# Editing a minibinder against a cyclic diguanosine monophosphate-binding protein

Our target was a cyclic diguanosine monophosphate-binding protein from *Arhodomonas aquaeolei*, or possibly one domain of it.

Target sequence: MSDSDERRRFSRIDMDQPARLEADGAGIPVRVIDISLHGALVRPEAEAAIADTPATLTIPLGDEVVIRMHVTPMHREAGFVGLRCDDLPVESAGHLRRLVELNLGDPELLERELEALAGLGDRTD

Starting binder, 88 residues: QRPFTKKERKELLDLLDSVADFFEKVSGNKDAKEELKDAFELADEMSNDMIRRMLMNYFKENGNLSEEDLAELKEKLDEKMEAFEAAQ

A model of the two together, with the target as the first chain:
């Protein structure tokens, strides 16, 4: 079977975005290392215990663009936490789809879009 | 999980559109199909359980529906999904 064909349908997006991982009314700041429809890899920004219970990963990308993902931590390694996606809101699925489409076309397009959403485009360069 | 054929993808999208039509009818929310459009394009990458949960959460949040209406929507979604699975 062709490995490249399987990757073309949907792929993991590499990013470096601040986010929050919240459970039971408490949340910690994390950095999102990558994300896909199936999960995310995050790094907590400070030492904190993360329980193996369901949580919500919230990734603000801009004023009106937020990805929320309902997740379960599955594994931990060297300061990273692997999260499985249990479900996500329709709006978040839509946002994720658009980012994936940009990345499959050209990862530089994804980077430009993330910068534009955050207000960091080429205005100061 | 294997990629869906074009025929299977179309069948999945048609059944999801049918459930969204029913939701719009019972809820009066005429914008549901437009709001669900991008998520439906991902449906062939989702497990059936994820599809069910995502749609039911959307219906709960966007329809102002009774528990009885939500149960009827769930039954219709499950019926359509089971028929789709049996045809595979």
């Amino acid at each position: 079977m062709s490995d490249s064909d399987e990757r073309r349908r949907f792929s993991r997006i590499d990013m470096d975005q601040p986010a929050r991982l919240e459970a039971d009314g408490a949340g910690i700041p994390v950095r999102v290392i990558d994300i896909s429809l199936h999960g995310a890899l995050v790094r907590p920004e400070a030492e904190a215990a993360i329980a193996d219970t369901p949580a919500t990963l919230t990734i603000p990308l801009g004023d009106e663009v937020v990805i929320r993902m309902h997740v379960t931590p599955m594994h931990r390694e060297a300061g990273f936490v692997g999260l499985r996606c249990d479900d996500l809101p329709v709006e978040s699925a839509g946002h994720l789809r658009r980012l994936v489409e940009l990345n499959l076309g050209d990862p530089e397009l994804l980077e430009r879009e993330l910068e534009a959403l955050a207000g960091l485009g080429d205005r100061t360069d | 999980q294997r990629p869906f054929t074009k025929k299977e993808r179309k069948e999945l999208l048609d059944l999801l559109d049918s459930v969204a039509d029913f939701f719009e009818k019972v809820s009066g929310n005429k914008d549901a199909k437009e709001e669900l459009k991008d998520a439906f394009e991902l449906a062939d990458e989702m497990s059936n359980d994820m599809i069910r949960r995502m749609l039911m959460n959307y219906f709960k949040e966007n329809g102002n529906l009774s528990e009885e209406d939500l149960a009827e929507l769930k039954e219709k979604l499950d019926e359509k999904m089971e028929a789709f699975e049996a045809a595979q």

The site combined a target helix carrying Val90, Ala93 and Arg97, a strand carrying Asp86 and Asp87, and loops around Ser11 and Leu37. The binder faced it with its second and third helices.

Every structure and binding outcome here was computed, not measured. A script chose the edits, and each variant was built on and compared with the best design so far, called the reference. Edited residues always belong to the binder.

## Threonine in place of Pro3, glutamate in place of Ala39, isoleucine in place of Leu42

Pro3 had no lasting target contact, Ala39 rested on target Val90, and Leu42 lay against target Phe10, Ala93 and Arg97. The modelled interaction became much weaker, with no dependable pose. A charge beside greasy Val90 may have been costly, but no edit was isolated.

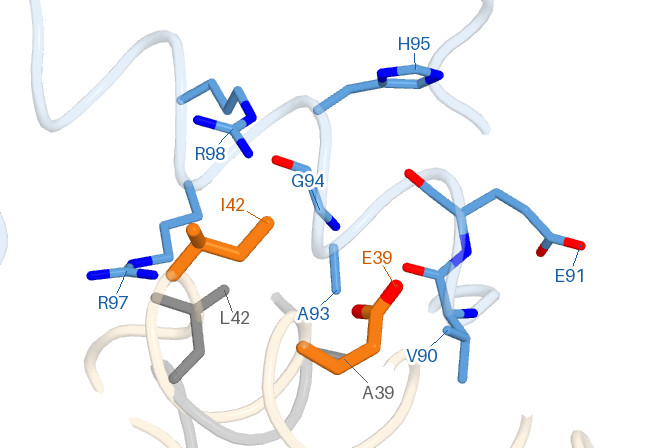
Ile42 and Glu39 overlaid on the earlier pose near target Val90, Ala93 and Arg97, with old side chains gray, new ones orange and target residues blue. Here and below, any dashes link polar atoms that lie close in one sampled model; the text counts only contacts that most of the models share.

## Methionine in place of Glu45

Glu45 leaned on target Phe10. The edit weakened the modelled interaction and left the pose uncertain. Methionine might seem a natural partner for an aromatic ring, but perhaps this spot needed a polar group.

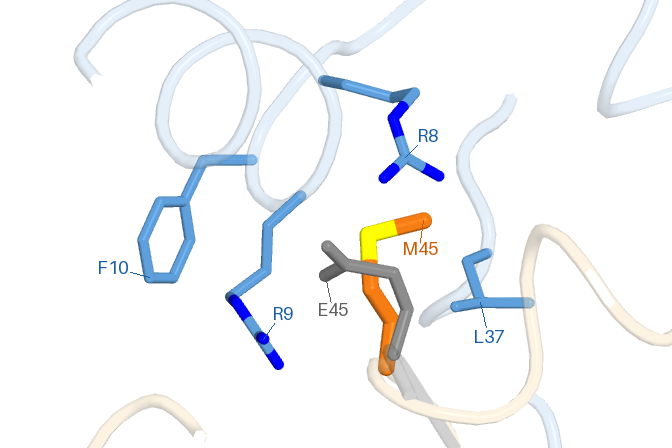
Methionine in place of Glu45, near target Arg9, Phe10 and Leu37.

## Histidine in place of Arg53

Arg53 hydrogen-bonded to the backbone of target Asp86 and formed a salt bridge with Asp87. The modelled interaction grew much stronger, and this variant became the reference.

His53 simply rested against Asp87. Elsewhere, binder Glu35 and Phe40 reached target Val90, binder Asp38 gained a backbone hydrogen bond with Arg97, and Leu42 left Ala93. The gain may have come from this reseating of the second helix.

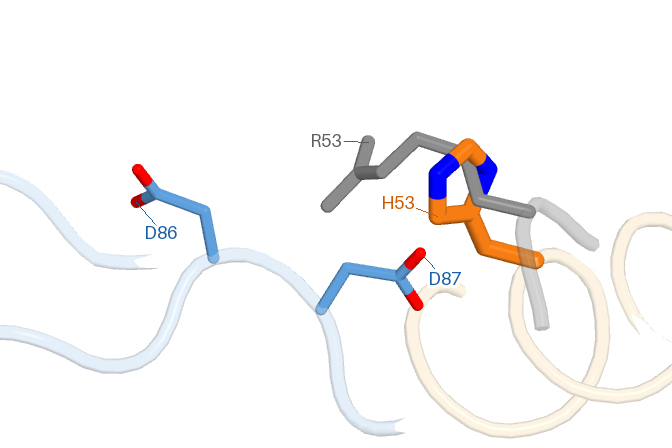
Histidine in place of Arg53, beside target Asp86 and Asp87.

## Valine in place of Ser18, arginine in place of His53, lysine in place of Glu79

His53 touched target Asp87, while Ser18 and Glu79, in the first and fourth helices, had no regular target partner. The modelled interaction strengthened, so all three edits entered the reference.

Arg53 recovered its bonds to Asp86 and Asp87, and Val18 and Lys79 stayed off the interface. Since arginine had just been outdone by histidine, the restored bonds are not a sufficient explanation; the other edits may have acted through the binder's fold.

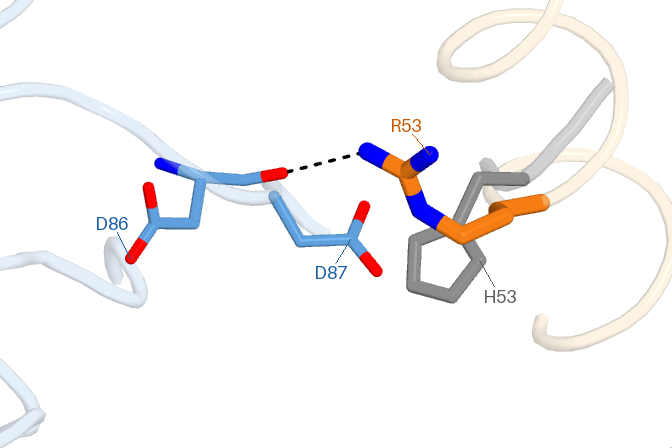
Arginine in place of His53, beside target Asp86 and Asp87.

## Glutamine in place of Met46

Met46, in the loop after the second helix, nestled against target Leu37. This edit left the modelled interaction far weaker and the binder without a reliable placement. A polar amide probably made a poor substitute in a hydrophobic contact.

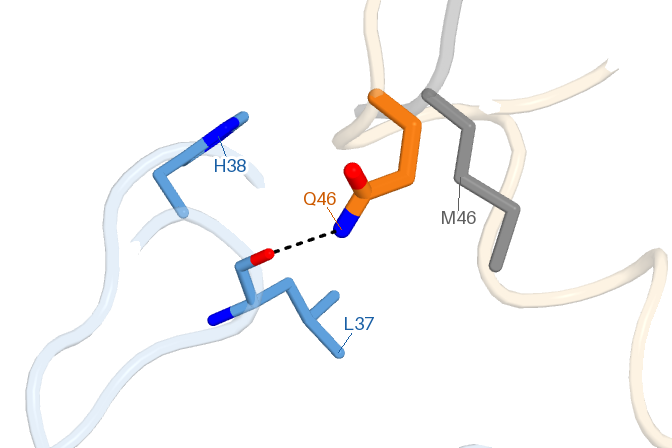
Glutamine in place of Met46, near target Leu37 and His38.

## Glutamate in place of Lys10, isoleucine in place of Leu42, lysine in place of Leu70

Leu42 now lay against target Leu37 and Arg97; Lys10 and Leu70 were off the interface. A weaker modelled interaction followed. Ile42 kept both partners and the other new residues gained none, so the contacts did not explain the loss.

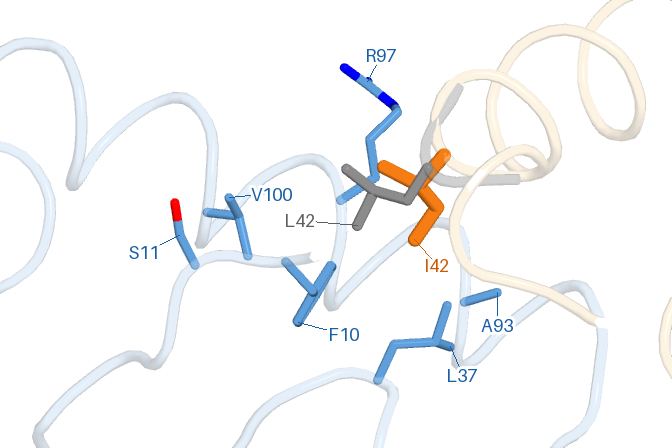
Isoleucine in place of Leu42, among target Leu37, Ala93 and Arg97.

## Glutamine in place of Glu35, isoleucine in place of Leu36, serine in place of Asn57

Glu35 and Leu36 both pressed on target Val90, and Asn57 grazed Asp87. Together the edits weakened the modelled interaction. Gln35 and Ile36 only brushed Val90, with Gln35 also near Glu91, and Ser57 still grazed Asp87. Looser packing around Val90 was a plausible cause.

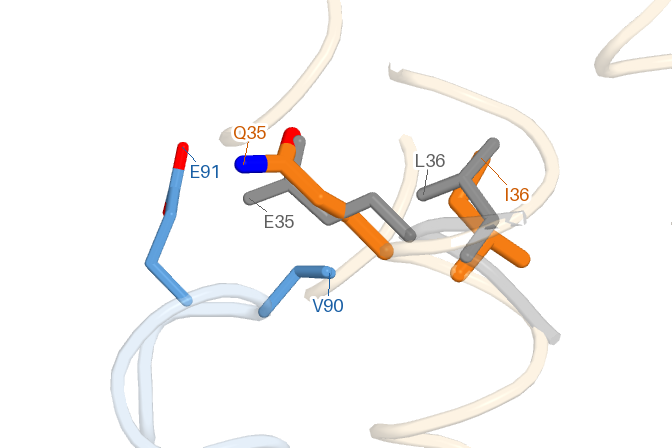
Glutamine in place of Glu35 and isoleucine in place of Leu36, near target Val90 and Glu91.

## Glutamine in place of Glu35

Here Glu35, the neighbor of target Val90, was edited alone. The modelled interaction held about level, and the reference stayed. Gln35 only skimmed Val90, and binder Arg53 lost its salt bridge, so neither contact seemed essential. The previous loss therefore probably involved Ile36 or Ser57.

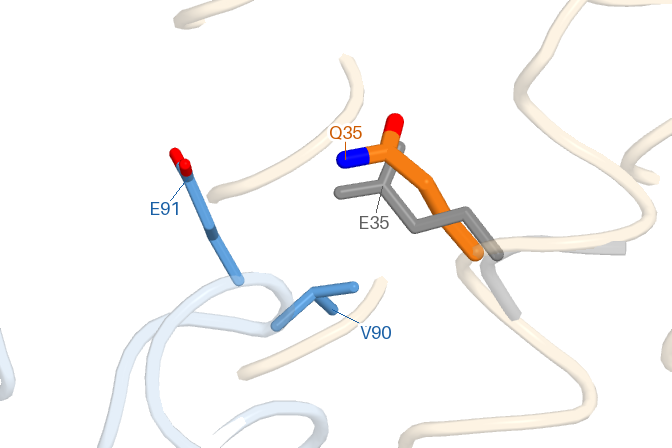
Glutamine in place of Glu35, near target Val90 and Glu91.

## Phenylalanine in place of Ala39

Ala39 sat against target Val90 and Ala93. With phenylalanine, the modelled interaction was much weaker.

The ring touched Val90, but binder Glu35 and Phe40 lost that residue, and Asp38 lost its hydrogen bond with Arg97. Binder Leu42, Glu45 and Met50 picked up target Ala93, Leu37 and Asp87, respectively, without making up the difference. The bulky ring probably levered the helices out of register.

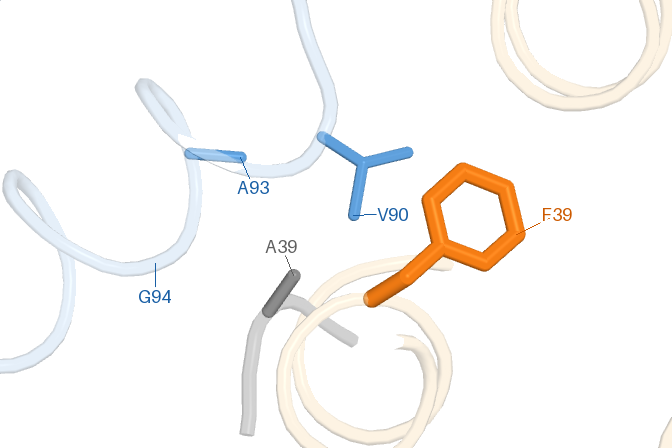
Phenylalanine in place of Ala39, facing target Val90, Ala93 and Gly94.

## Histidine in place of Glu45, tryptophan in place of Met54, histidine in place of Asn57

Glu45 now hydrogen-bonded to target Ser11, Met54 lay on Leu88 and Val90, and Asn57 brushed Asp87. The modelled interaction weakened sharply, and no trustworthy pose emerged. Crowding by tryptophan or loss of the Ser11 bond could have contributed.

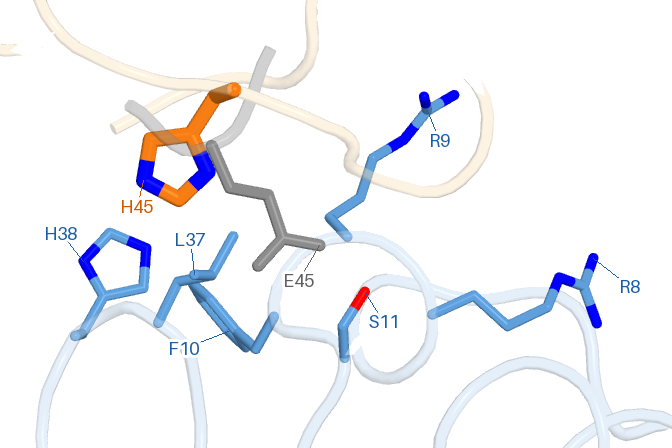
Histidine in place of Glu45, overlaid on the earlier pose near target Phe10, Ser11 and Leu37.

## Aspartate in place of Glu41

Glu41 lay alongside target Arg97. Shortening it made little difference to the modelled interaction, and the edit was not kept. Asp41 still touched Arg97, suggesting that exact reach mattered little.

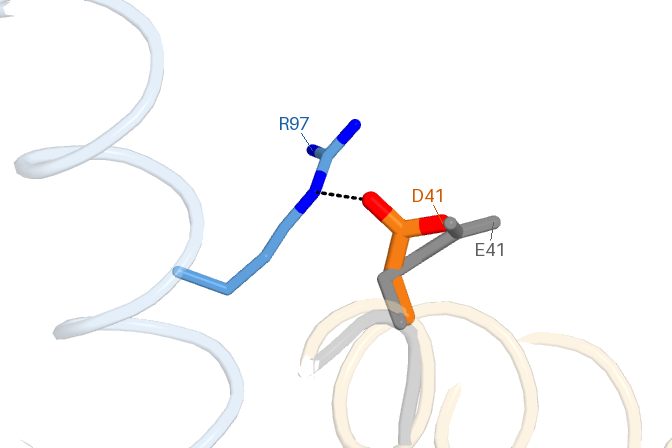
Aspartate in place of Glu41, beside target Arg97.

## Leucine in place of Phe40

Phe40 rested on target Val90. The modelled interaction came out weaker. Leu40 made no lasting target contact, and binder Ala39 lost Ala93. Although hydrophobic, leucine apparently could not fill the space the ring had occupied.

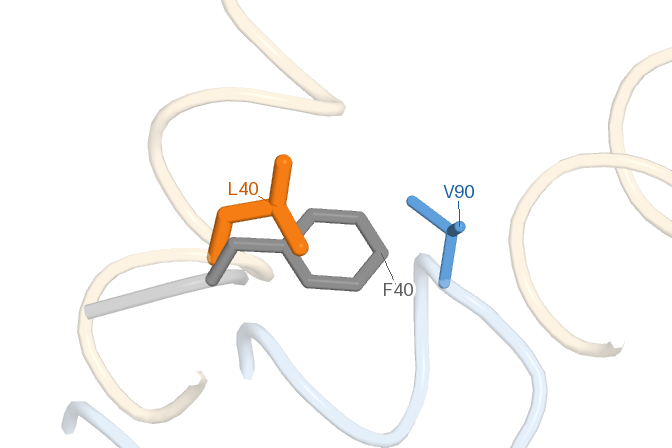
Leucine in place of Phe40, near target Val90.

## Arginine in place of Glu35, asparagine in place of Leu42, tyrosine in place of Met50

Glu35 touched target Val90, Leu42 met Leu37 and Arg97, and Met50 lightly brushed Leu37, Cys85 and Leu88. The result was a far weaker modelled interaction with no credible pose. Losing hydrophobic Leu42 was one suspect, though the charge reversal and the bulky tyrosine were others.

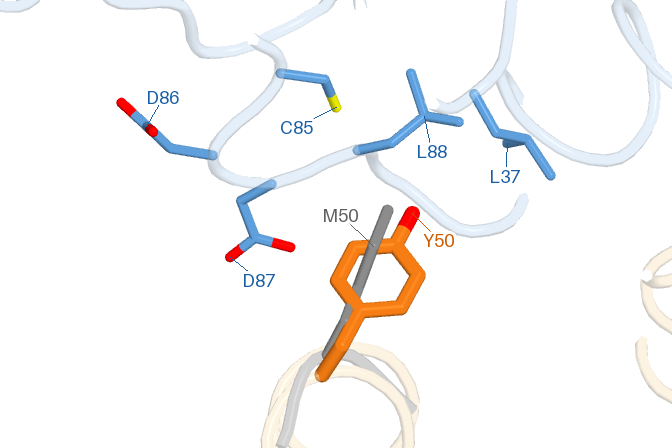
Tyrosine in place of Met50, overlaid on the earlier pose near target Leu37, Cys85 and Leu88.

## Arginine in place of Pro3

Pro3, in the binder's opening loop, had no consistent target partner. The modelled interaction hardly changed, so the reference stood. Arg3 touched target Arg8, where added contact may have offset repulsion between like charges.

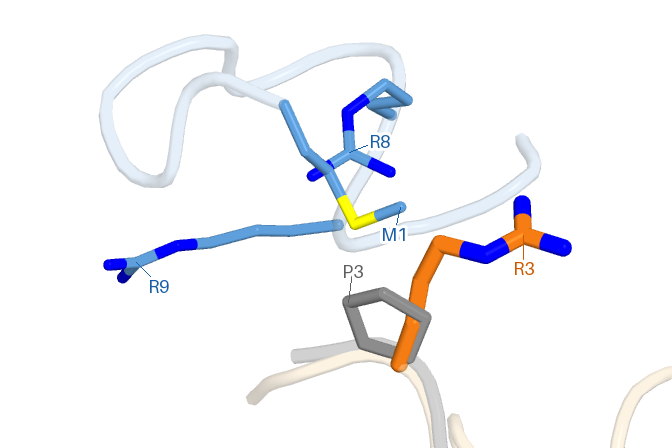
Arginine in place of Pro3, near target Arg8 and Arg9.

## Arginine in place of Phe40

Phe40 was part of the cluster around target Val90. Arginine weakened the modelled interaction greatly, leaving the pose unresolved. A flexible, charged side chain probably suited this nonpolar patch even less than leucine had.

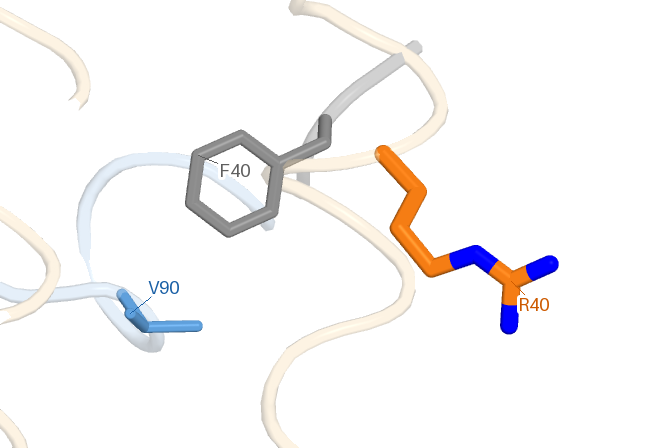
Arginine in place of Phe40, near target Val90.

## Alanine in place of Pro3

Pro3 lay clear of the interface. The modelled interaction was essentially unchanged, and proline was retained. Ala3 found no partner either, suggesting a permissive position. Binder Glu45 gained a backbone hydrogen bond with target His38, while Arg53 lost its salt bridge and Met54 left target Leu88.

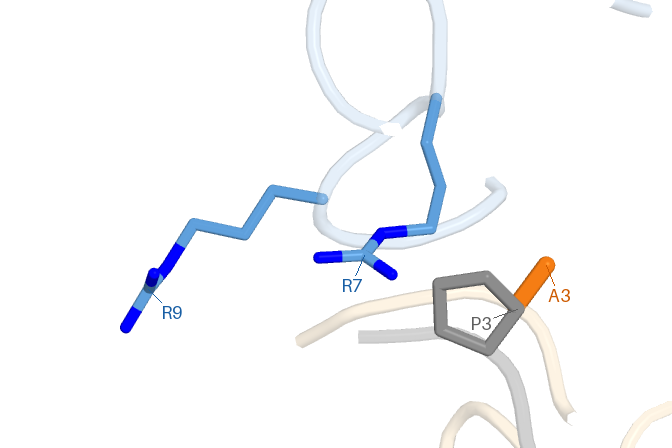
Alanine in place of Pro3, near target Arg7 and Arg9.

## Glutamine in place of Glu41

Glu41 set its acidic side chain against target Arg97. Removing the charge left the modelled interaction much as it was, and the reference remained. Gln41 kept the contact, which therefore seemed to depend little on charge.

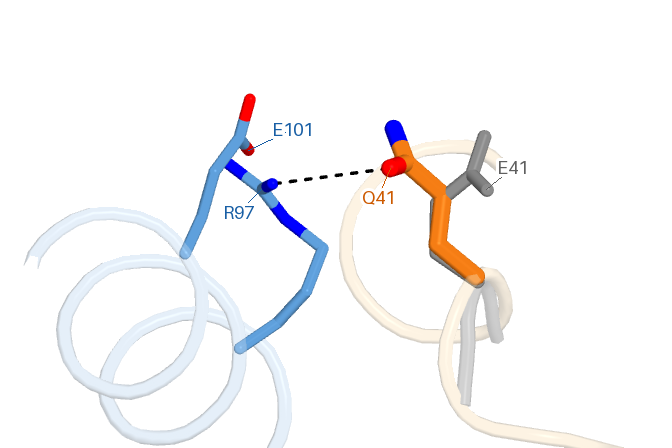
Glutamine in place of Glu41, near target Arg97 and Glu101.

## The overall best design

Final sequence: QRPFTKKERKELLDLLDVVADFFEKVSGNKDAKEELKDAFELADEMSNDMIRRMLMNYFKENGNLSEEDLAELKEKLDKKMEAFEAAQ

Its modelled interaction was much stronger than the starting binder's, and its interface was confidently predicted. Yet with Arg53 restored, it differed only by valine in place of Ser18 and lysine in place of Glu79. Neither steadily touched the target, so their effect was presumably indirect, and they were never tested separately.

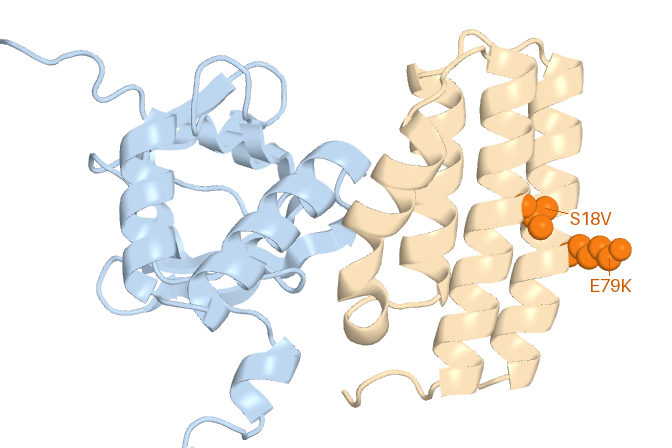
The final complex, with the target pale blue, the binder pale orange and side chains that differ from the start as orange spheres.

## What this target wants from a binder

The predictions favored a snug, largely hydrophobic cradle for target Val90: small Ala39, aromatic Phe40, and Leu36, Met54 and Tyr58 around them, though those last three were never edited alone. They also favored nonpolar Met46 against target Leu37, with Leu42 alongside, and polar Glu45 by target Ser11. Binder Asp38 added a backbone hydrogen bond with target Arg97.

Charge pairing appeared less decisive. Binder position 53, facing target Asp86 and Asp87, worked in the models with arginine or histidine. Position 41 accepted aspartate or glutamine, position 35 accepted glutamine, and position 3 accepted arginine or alanine.

The predictions argued against bulk at binder position 39, a smaller or charged side chain at 40, methionine at 45, and a polar amide at 46.